Mutating an antibody Fv against an ASCH domain-containing protein

Target, an ASCH domain-containing protein from unclassified Candidatus Gracilibacteria: MRTYLLNVQEPYKTFILNGEKTFEGRLNKGKFAEMKVGDFLKLENTREKFEIISKNIFANFSKMMENLGFEKVIPDAESIDDAVNNVYYKFYSPEDEKKFGVVAIEIKKI

Starting heavy and light chains, each numbered sequentially: VH: QVQLVQSGAEVKKPGASVKVSCKASGYNVANWPLHWVRQAPGQGLEWMGRIVLNSGDTKYAPRLQDRVTMTRDTSTSTVYMELSSLRSEDTAVYYCASGEEVMEYWGQGTTVTVSS VL: DVVMTQSPLSLPVTLGQPASISCKSSQSLLYSNGIERFNWFQQRPGQSPRRLIYQASKRSPGVPDRFSGSGSGTDFTLKISRVEAEDVGVYYCLQNYFGLYLFGQGTRLEIK

Here is the predicted structure of the unmutated complex.
């Protein structure tokens, strides 16, 4: 059972803290590939702690959001395409998305 | 060919509630946010909130959040907007709007008249 | 509180002449990721609103190229290069501010 420290950019950090964003989507590599159900998350500069309650792997961000509901991942997105092109692809390349795939981690506030 | 078809006009007394429906048809509408926007006579557009048909997730304008409720029926692809504790200033045309890009498609509007 | 301010509120235009409508947000629309979530709508008399522009500058399908949008941050502009009779109506800007949607008060365009 491990606790991971995450740095999440605004506004998504606030969305996690207020319960609007219940899934964190990342490339399926590094510590995100290692996370397991029952592990914990802490956000930098906060007191809140979250439990990982599910983990799902997808070929890409579009598939992830089709399956989970994009509003639970990127609450201010106007559509799946908006979330992919204007949020995810600002941080991740399509080449890396293809190489690693995507992991979605469902979190619950403790 | 996305279509949003709304329920018919309503006349209500102050203090009552009104429930307006919006039936969506077309490709992939279940994953799109469906917005409710109202327009009082001679006034501009006011965003009321949105619901995602598939998940039922809602977000409301802060000014209305205590009186508005949005629900859906996925089997009929229909969204409902209910506004409670009606006042004369709630007299307006109520529109639903949705799309992959924000508010790309609009319903025909539903007139709600609140009068004593 | 974010406020959207349109100018002018009334815009009489001679047929065939250009028109320009400004919308200003009291807060910047730019996130850390640089997203522009700004839209323009047209409402012809007696009709439902119609989206003209999304993402500040992209025309919706079927919107004539005489309509163009520009701007970033707090200042956005809708331009009509040559006003036609069918352009009569009210124009609204719309901002998506962190998932809350805010309309401008509208600009009434009329042929003089």
């Amino acid at each position: 059972m491990r606790t991971y420290l995450l740095n999440v950019q605004e506004p998504y950090k606030t969305f996690i803290l207020n319960g609007e964003k219940t899934f964190e989507g990342r490339l399926n590599k590094g510590k995100f590939a290692e996370m397991k159900v029952g592990d914990f998350l802490k956000l930098e500069n906060t007191r809140e702690k979250f439990e990982i309650i599910s983990k799902n792997i997808f070929a890409n961000f579009s598939k992830m959001m089709e399956n989970l509901g994009f509003e639970k991942v990127i609450p201010d997105a106007e559509s799946i395409d908006d979330a992919v092109n204007n949020v995810y692809y600002k941080f991740y390349s399509p080449e890396d998305e293809k190489k690693f795939g995507v992991v979605a981690i469902e979190i619950k506030k403790i | 060919q996305v279509q949003l078809v709304q329920s018919g006009a309503e006349v209500k007394k102050p203090g009552a509630s009104v429930k307006v429906s919006c039936k969506a048809s077309g490709y992939n509408v279940a994953n799109w946010p469906l917005h409710w926007v109202r327009q009082a006579p001679g006034q501009g557009l006011e965003w009321m909130g949105r619901i995602v048909l598939n998940s039922g997730d809602t977000k409301y304008a802060p000014r209305l959040q205590d009186r508005v409720t949005m629900t859906r029926d996925t089997s009929t692809s229909t969204v409902y907007m209910e506004l409670s504790s009606l006042r004369s200033e709630d007299t307006a045309v109520y529109y639903c709007a949705s799309g992959e890009e924000v508010m790309e498609y609009w319903g025909q509007g539903t007139t709600v008249t609140v009068s004593s | 509180d974010v406020v959207m301010t349109q100018s002018p509120l009334s815009l009489p235009v001679t047929l065939g002449q250009p028109a320009s409508i400004s919308c200003k947000s009291s807060q910047s629309l730019l996130y850390s990721n640089g997203i522009e979530r700004f839209n323009w709508f047209q409402q012809r008399p007696g009709q439902s609103p119609r989206r003209l522009i999304y993402q500040a500058s992209k025309r919706s399908p079927g919107v004539p190229d005489r309509f163009s949008g520009s701007g970033s941050g707090t200042d956005f502009t809708l331009k009509i290069s040559r006003v036609e009779a069918e352009d009569v109506g009210v124009y609204y800007c719309l901002q998506n501010y962190f998932g809350l949607y805010l309309f401008g008060q509208g600009t009434r365009l009329e042929i003089k």

All structures and binding effects here were predicted by computer, not measured in a lab.

Trial 1. Heavy E to K at position 100 came with light S to G at position 32. Predicted binding was stronger than for the starting design. Heavy E100, in CDR-H3, had sat against the like-charged target D81, whereas K100 formed a salt bridge with it. Light G32, in CDR-L1, gave up the serine's hydrogen bonds to target Q9 and the E10 backbone. Turning repulsion into attraction was the likelier benefit, though neither mutation was tested alone. This variant became the parent sequence.

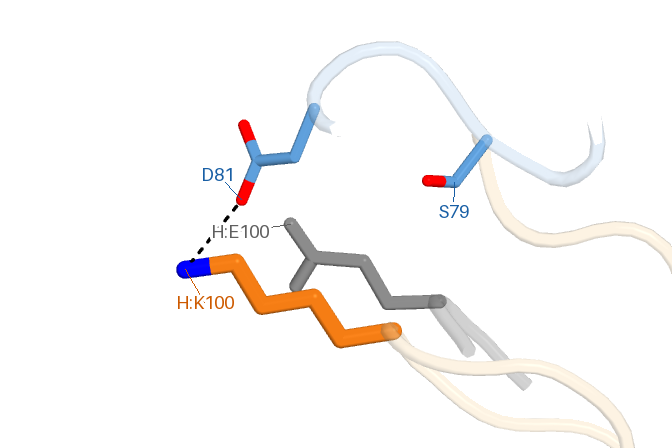
Heavy E100K with target S79 and D81; in the close-ups, old side chains are gray, new ones orange and target residues blue. Here and below, any dashes link polar atoms that lie close in one sampled model; the text goes by what most predictions agree on, which may be fewer bonds.

Trial 2. Light Y to D at position 31 came with light F to L at position 38. The predicted interface was far worse than the parent sequence's. Light Y31 had rested against target P11, while F38 had no steady target contact. The variant could not be placed confidently, so its contacts offered no explanation. An aspartate near target E10 and D76 may have been repelled, or losing F38 may have unsettled CDR-L1. Neither mutation was kept.

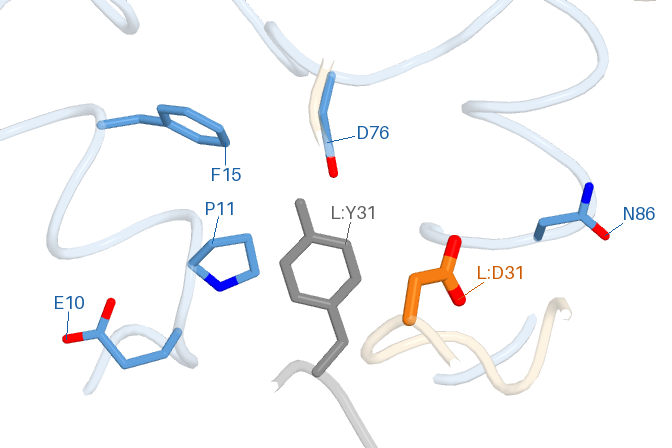
Light Y31D, laid onto the earlier design's pose, with target E10, P11 and D76.

Trial 3. Light F to L at position 98, in CDR-L3, was tried alone. In a word, the prediction was better. The phenylalanine had touched only target P11, while leucine reached both P11 and F15. A branched, flexible side chain apparently fitted this nonpolar helix surface better than a flat ring did. Light L98 joined the parent sequence.

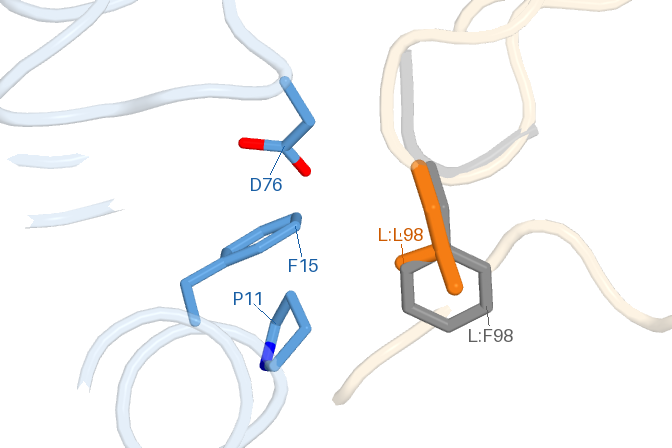
Light F98L with target P11, F15 and D76.

Trial 4. Heavy V to G at position 52 came with light N to Y at position 96. The variant was predicted to perform far worse than the parent sequence. Glycine removed a CDR-H2 contact with target F70. Light N96 had hydrogen-bonded to target E78 and the D76 backbone, whereas the bulkier tyrosine bonded to the backbone of P75 and A77.

The pose shifted, gaining a salt bridge from heavy R50 to target E71 but losing heavy K59's bridge to target E20 and light Y31's contact with target P11. Either mutation could have been responsible, and both were dropped.

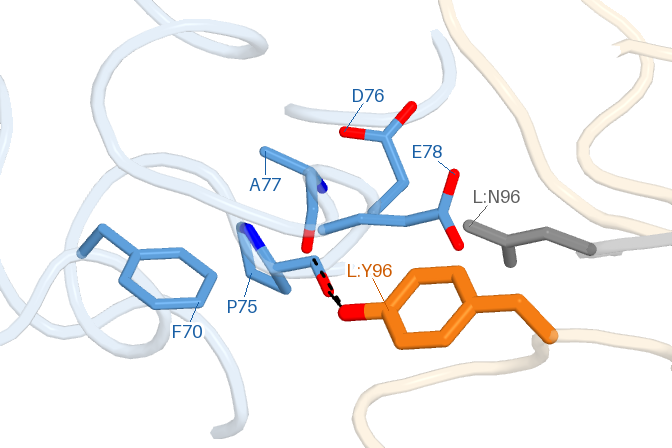
Light N96Y with target P75, D76, A77 and E78.

Trial 5. Heavy V to Y at position 52 was tried alone. Computed binding was far weaker than for the parent sequence. Tyrosine kept valine's contact with target F70 and added one with E71, and heavy D57 no longer sat near that glutamate's like charge. Those contacts did not explain the drop, though the ring may have been too large for the space. Heavy V52 stayed.

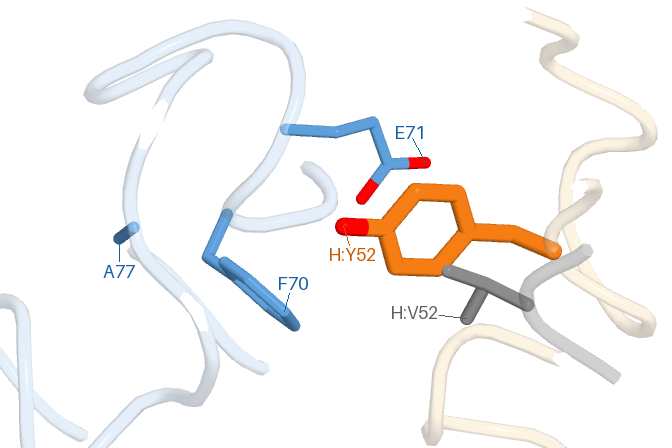
Heavy V52Y with target F70 and E71.

Trial 6. Heavy R to E at position 50 came with light N to D at position 33. The modelled interface was much poorer than the parent sequence's. Heavy R50 had only grazed target E71, and light N33 had made a backbone hydrogen bond to target K90. No reliable pose emerged for the variant. Both mutations added negative charge facing a largely acidic surface, a plausible cause, and neither was kept.

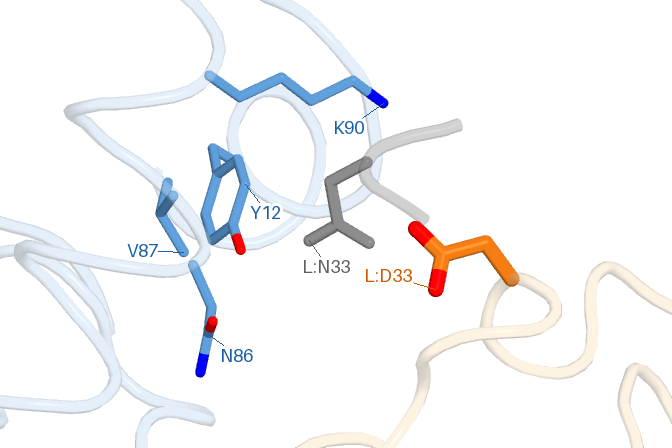
Light N33D, laid onto the earlier design's pose, with target N86, V87 and K90.

Trial 7. Heavy D to N at position 57 came with light Y to I at position 31. My one-word summary of the prediction would be better. Heavy D57 had pressed a negative charge against target E71, and asparagine kept the contact without the charge. Light I31 lost the tyrosine's contact with target P11, and a backbone hydrogen bond from heavy K100 to target S79 also went. Relief of repulsion may have outweighed those losses, but it was not isolated. Both mutations were carried forward.

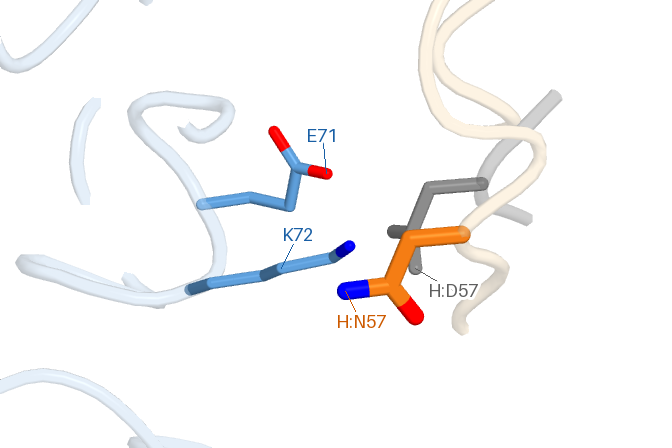
Heavy D57N with target E71 and K72.

Trial 8. Light G to W at position 32 came with light R to H at position 37. The variant was expected to perform on par with the parent sequence. Light G32 had offered only a backbone hydrogen bond to target K90, while tryptophan lay against Q9, Y12, V87, K90 and F91 and hydrogen-bonded to Y12. Histidine lost light R37's salt bridges to target D76 and D82, though it still touched E78 and hydrogen-bonded to D82. A gain and a loss may have cancelled. The parent sequence was unchanged.

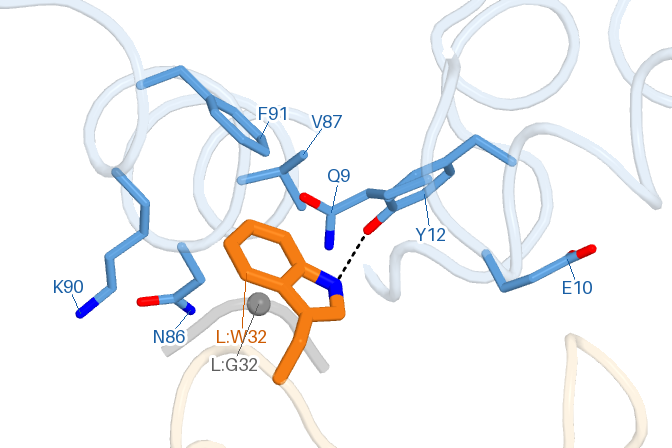
Light G32W, with the old binder laid onto the new pose, beside target Q9, Y12, V87, K90 and F91.

Trial 9. Heavy V to T at position 52 came with light Y to F at position 101. Predicted binding seemed level with the parent sequence. Threonine, close to valine in shape, traded packing against target F70 and E71 for a hydrogen bond to E71, while heavy S55 lost its own bond to that residue. Light F101, in CDR-L3, settled against target E78, which the tyrosine had hardly reached. These looked like roughly even exchanges, and neither mutation was kept.

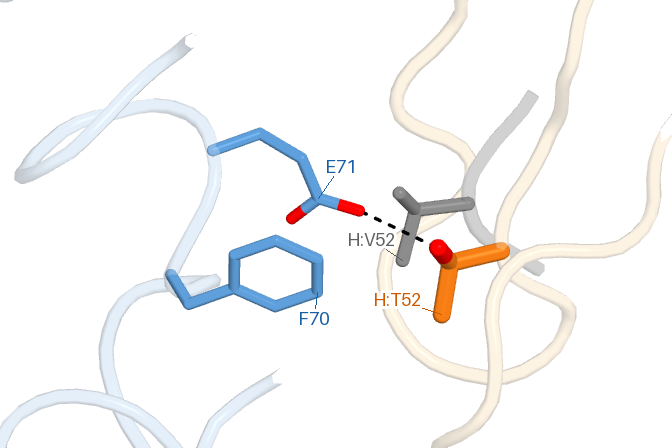
Heavy V52T with target F70 and E71.

Trial 10. Heavy S to H at position 55 was tried alone. The computed interface was about as good as the parent sequence's. Serine had hydrogen-bonded to target E71. Histidine instead bonded to the backbone of target E66 and G69 and leaned on L68 and G69. This CDR-H2 position apparently accepted either polar arrangement, and heavy S55 stayed.

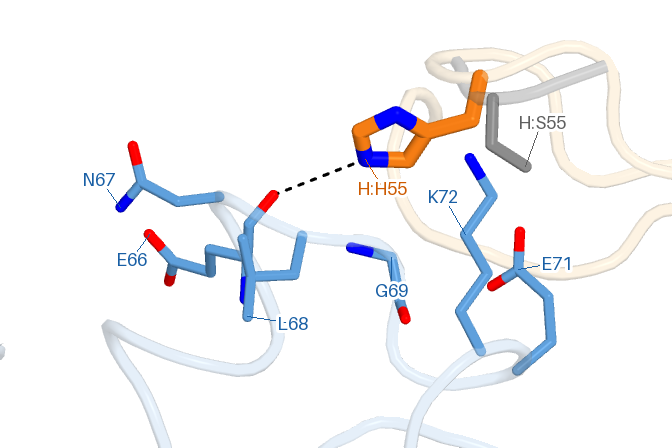
Heavy S55H with target E66, L68, G69 and E71.

Trial 11. Heavy A to K at position 30 and V to T at position 102 came with light I to Y at position 31. In a word, the prediction was neutral. Heavy position 30 made no steady target contact either way. Heavy T102 kept valine's packing against target E78 and added a hydrogen bond to it. Light Y31 regained target P11 and hydrogen-bonded to D76. The contacts did not show why these additions brought no net gain, and none of the mutations was kept.

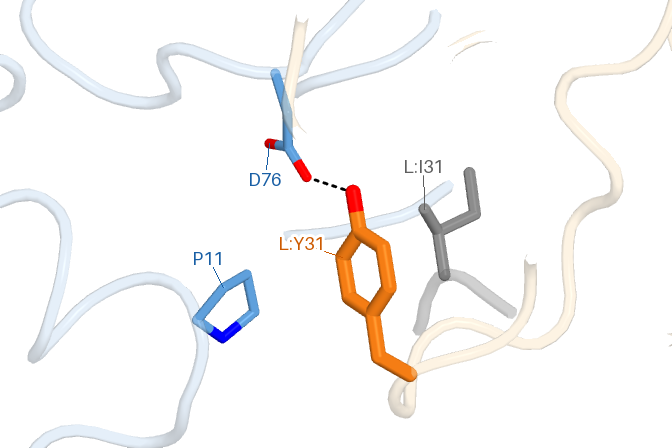
Light I31Y, with the old binder laid onto the new pose, beside target P11 and D76.

Trial 12. Light R to V at position 37 was tried alone. The variant was predicted to perform far worse than the parent sequence. Arginine had bridged target D76 and D82, hydrogen-bonded to the D76 backbone and lain against E78. Valine scarcely reached E78, and heavy N31 also lost contact with target I80. A short nonpolar side chain presumably left this acidic cluster without a partner. Light R37 stayed.

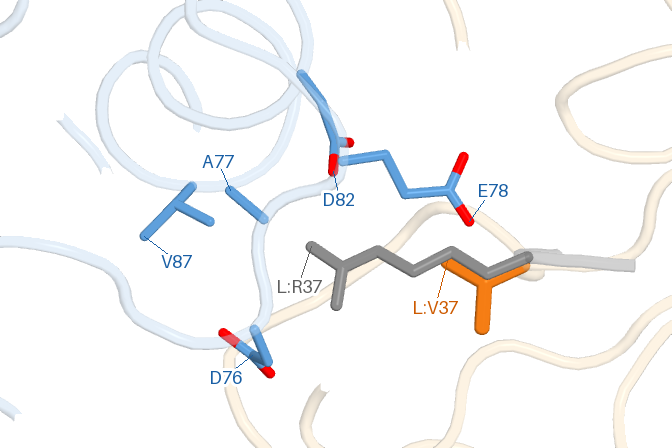
Light R37V with target D76, E78 and D82.

Trial 13. Light I to Q at position 31 came with light R to N at position 37. Modelled binding was weaker than for the parent sequence. Glutamine gained contact with target P11 and a hydrogen bond to D76, but asparagine only brushed target E78 and D82, with none of arginine's salt bridges. Given trial 12, losing light R37 was the likely cost, perhaps softened by Q31. Both mutations were dropped.

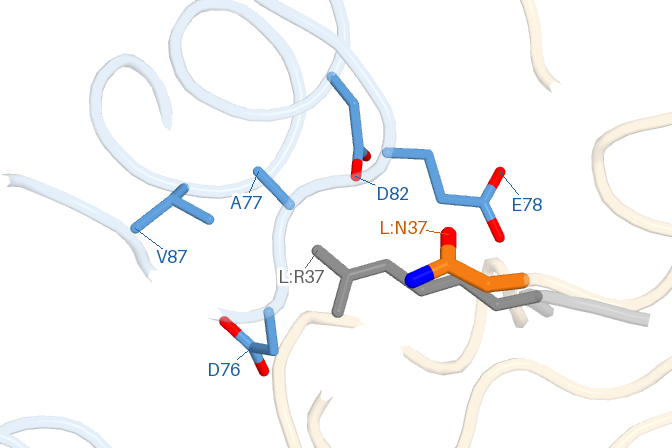
Light R37N with target D76, E78 and D82.

Trial 14. Light I to K at position 35 came with light Q to R at position 55. The predicted interface roughly equalled the parent sequence's. Light I35 had rested on target N86, and Q55, in CDR-L2, had just grazed it. Neither replacement made steady target contact, suggesting that positive charge added little without an acidic partner. Neither was kept.

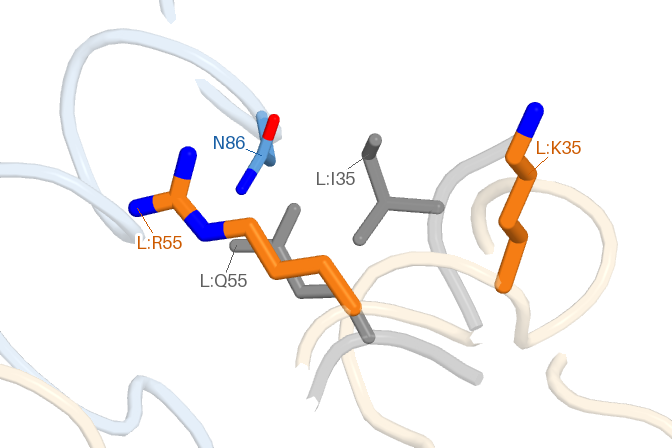
Light Q55R and I35K with target N86.

Trial 15. Heavy N to Y at position 31 came with heavy V to N at position 52. I would sum up the prediction as neutral. In CDR-H1, tyrosine kept asparagine's contact with target I80, added a backbone hydrogen bond to it and reached D81. Heavy N52 hydrogen-bonded to target E71 but left F70. Meanwhile heavy S55 lost its bond to target E71, and heavy K100 its salt bridge to target D81. The new contacts seemed merely to replace old ones, and the parent sequence stood.

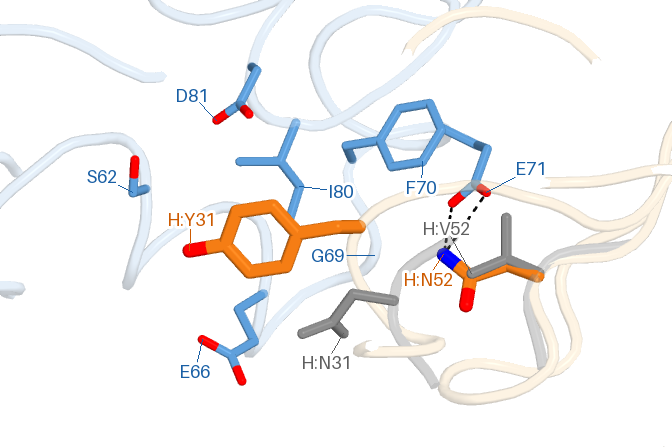
Heavy N31Y and V52N, with the old binder laid onto the new pose, beside target F70, E71, I80 and D81.

Trial 16. The light chain took I to Y at position 31, E to Q at position 36 and Y to R at position 101. The variant was computed to outperform the parent sequence. Light Y31 restored contact with target P11. Light Q36 shed a negative charge and touched target N86, where glutamate had made no steady contact. Light R101 turned a marginal contact with target E78 into a salt bridge. That bridge was an appealing explanation, but no single mutation could be credited. All three were carried forward.

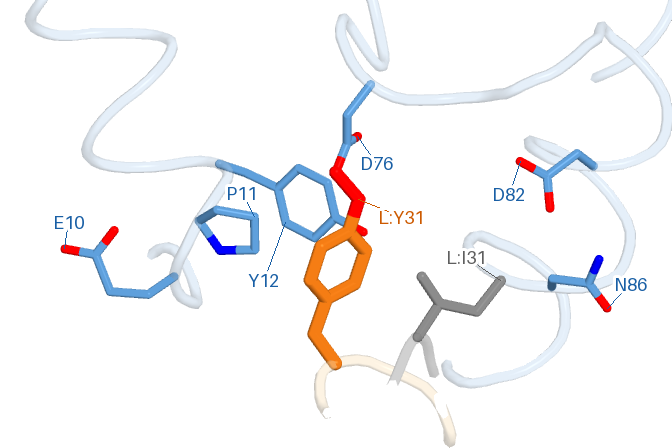
Light I31Y with target E10, P11 and D76.

Trial 17. Heavy P to A at position 33 came with light I to L at position 35. Predicted binding rose above that of the parent sequence. Proline, which lacks a backbone NH, had rested on target F70, whereas alanine lay against E78 and made a backbone-to-backbone hydrogen bond with it. Light L35 reached target N86, which isoleucine no longer touched steadily.

The pose shifted: heavy N31 bonded to the target I80 backbone, heavy W32 met target S79, and heavy H35 hydrogen-bonded to target E78. Heavy E101 moved away from the like charge of target D81, while heavy K100's salt bridge to D81 and light Q36's contact with target N86 were lost. Freeing the backbone NH may have let CDR-H1 pair with the target loop, though this was not isolated. Both mutations were kept.

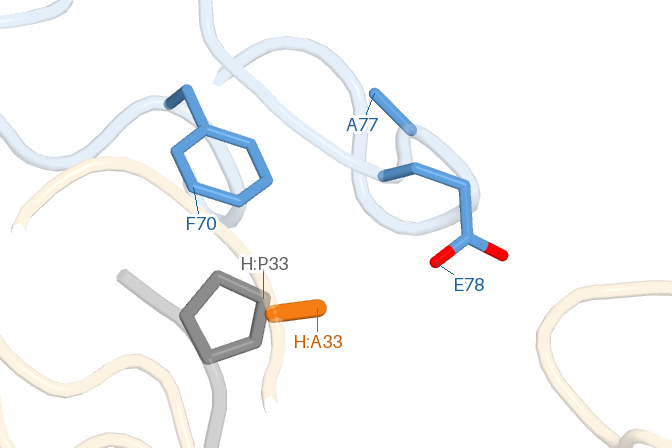
Heavy P33A with target F70, A77 and E78.

Trial 18. Light L to P at position 98 was tried alone. The modelled interface was worse than the parent sequence's. Leucine had covered target P11, T14 and F15, while proline reached only the last two. Hydrogen bonds from light N96 to the target D76 backbone and from heavy N31 to the target I80 backbone also disappeared. Proline's shorter reach and rigid backbone probably disturbed the fit of CDR-L3, and light L98 stayed.

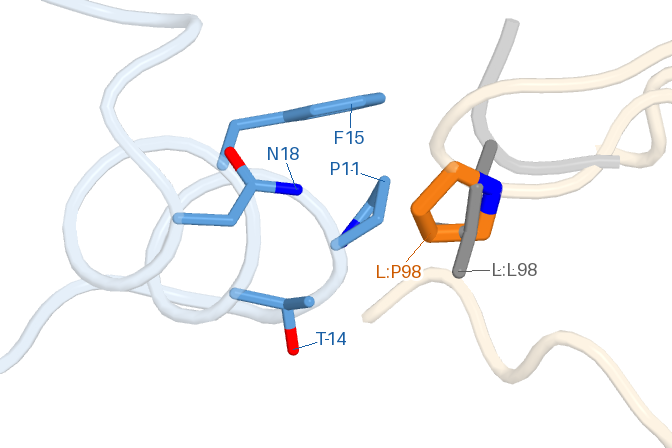
Light L98P with target P11, T14 and F15.

The best design was the one from trial 17, with a confidently modelled interface and far better predicted binding than the start. It carried heavy P33A, D57N and E100K, plus light S32G, I35L, E36Q, F98L and Y101R.

Final sequence: VH: QVQLVQSGAEVKKPGASVKVSCKASGYNVANWALHWVRQAPGQGLEWMGRIVLNSGNTKYAPRLQDRVTMTRDTSTSTVYMELSSLRSEDTAVYYCASGKEVMEYWGQGTTVTVSS VL: DVVMTQSPLSLPVTLGQPASISCKSSQSLLYGNGLQRFNWFQQRPGQSPRRLIYQASKRSPGVPDRFSGSGSGTDFTLKISRVEAEDVGVYYCLQNYLGLRLFGQGTRLEIK

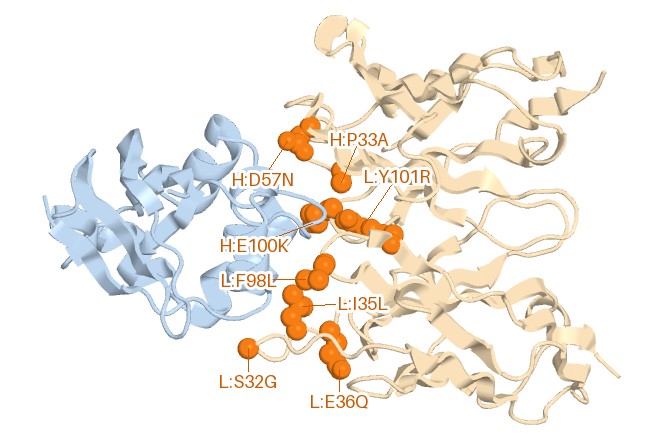
The final complex, with the target pale blue, the binder pale orange and side chains that differ from the start as orange spheres.

The predictions favored a binder that meets the target's acidic stretch from D76 to D82 with well-placed positive charges and hydrogen bonds. Light R37, bridging target D76 and D82, had the clearest support. Light R101 paired with target E78, and light N96 bonded to the target D76 backbone. Heavy N31 and A33 made backbone bonds to the same loop, which argued against proline at heavy 33. Heavy K100 suited the neighborhood of target D81, although its salt bridge did not persist.

On either side, the models favored leucine at light 98 over target P11, T14 and F15, and a compact residue such as valine, threonine or asparagine at heavy 52 beside target F70 and E71. Neutral polar residues at heavy 55 and 57 suited the area around target E71, and heavy K59 paired with target E20.

The things to avoid, by these predictions, were short side chains at light 37, tyrosine at heavy 52, proline at light 98 and, less certainly, new negative charges facing the acidic surface. Extra contacts often brought no predicted gain when they came at the expense of existing ones.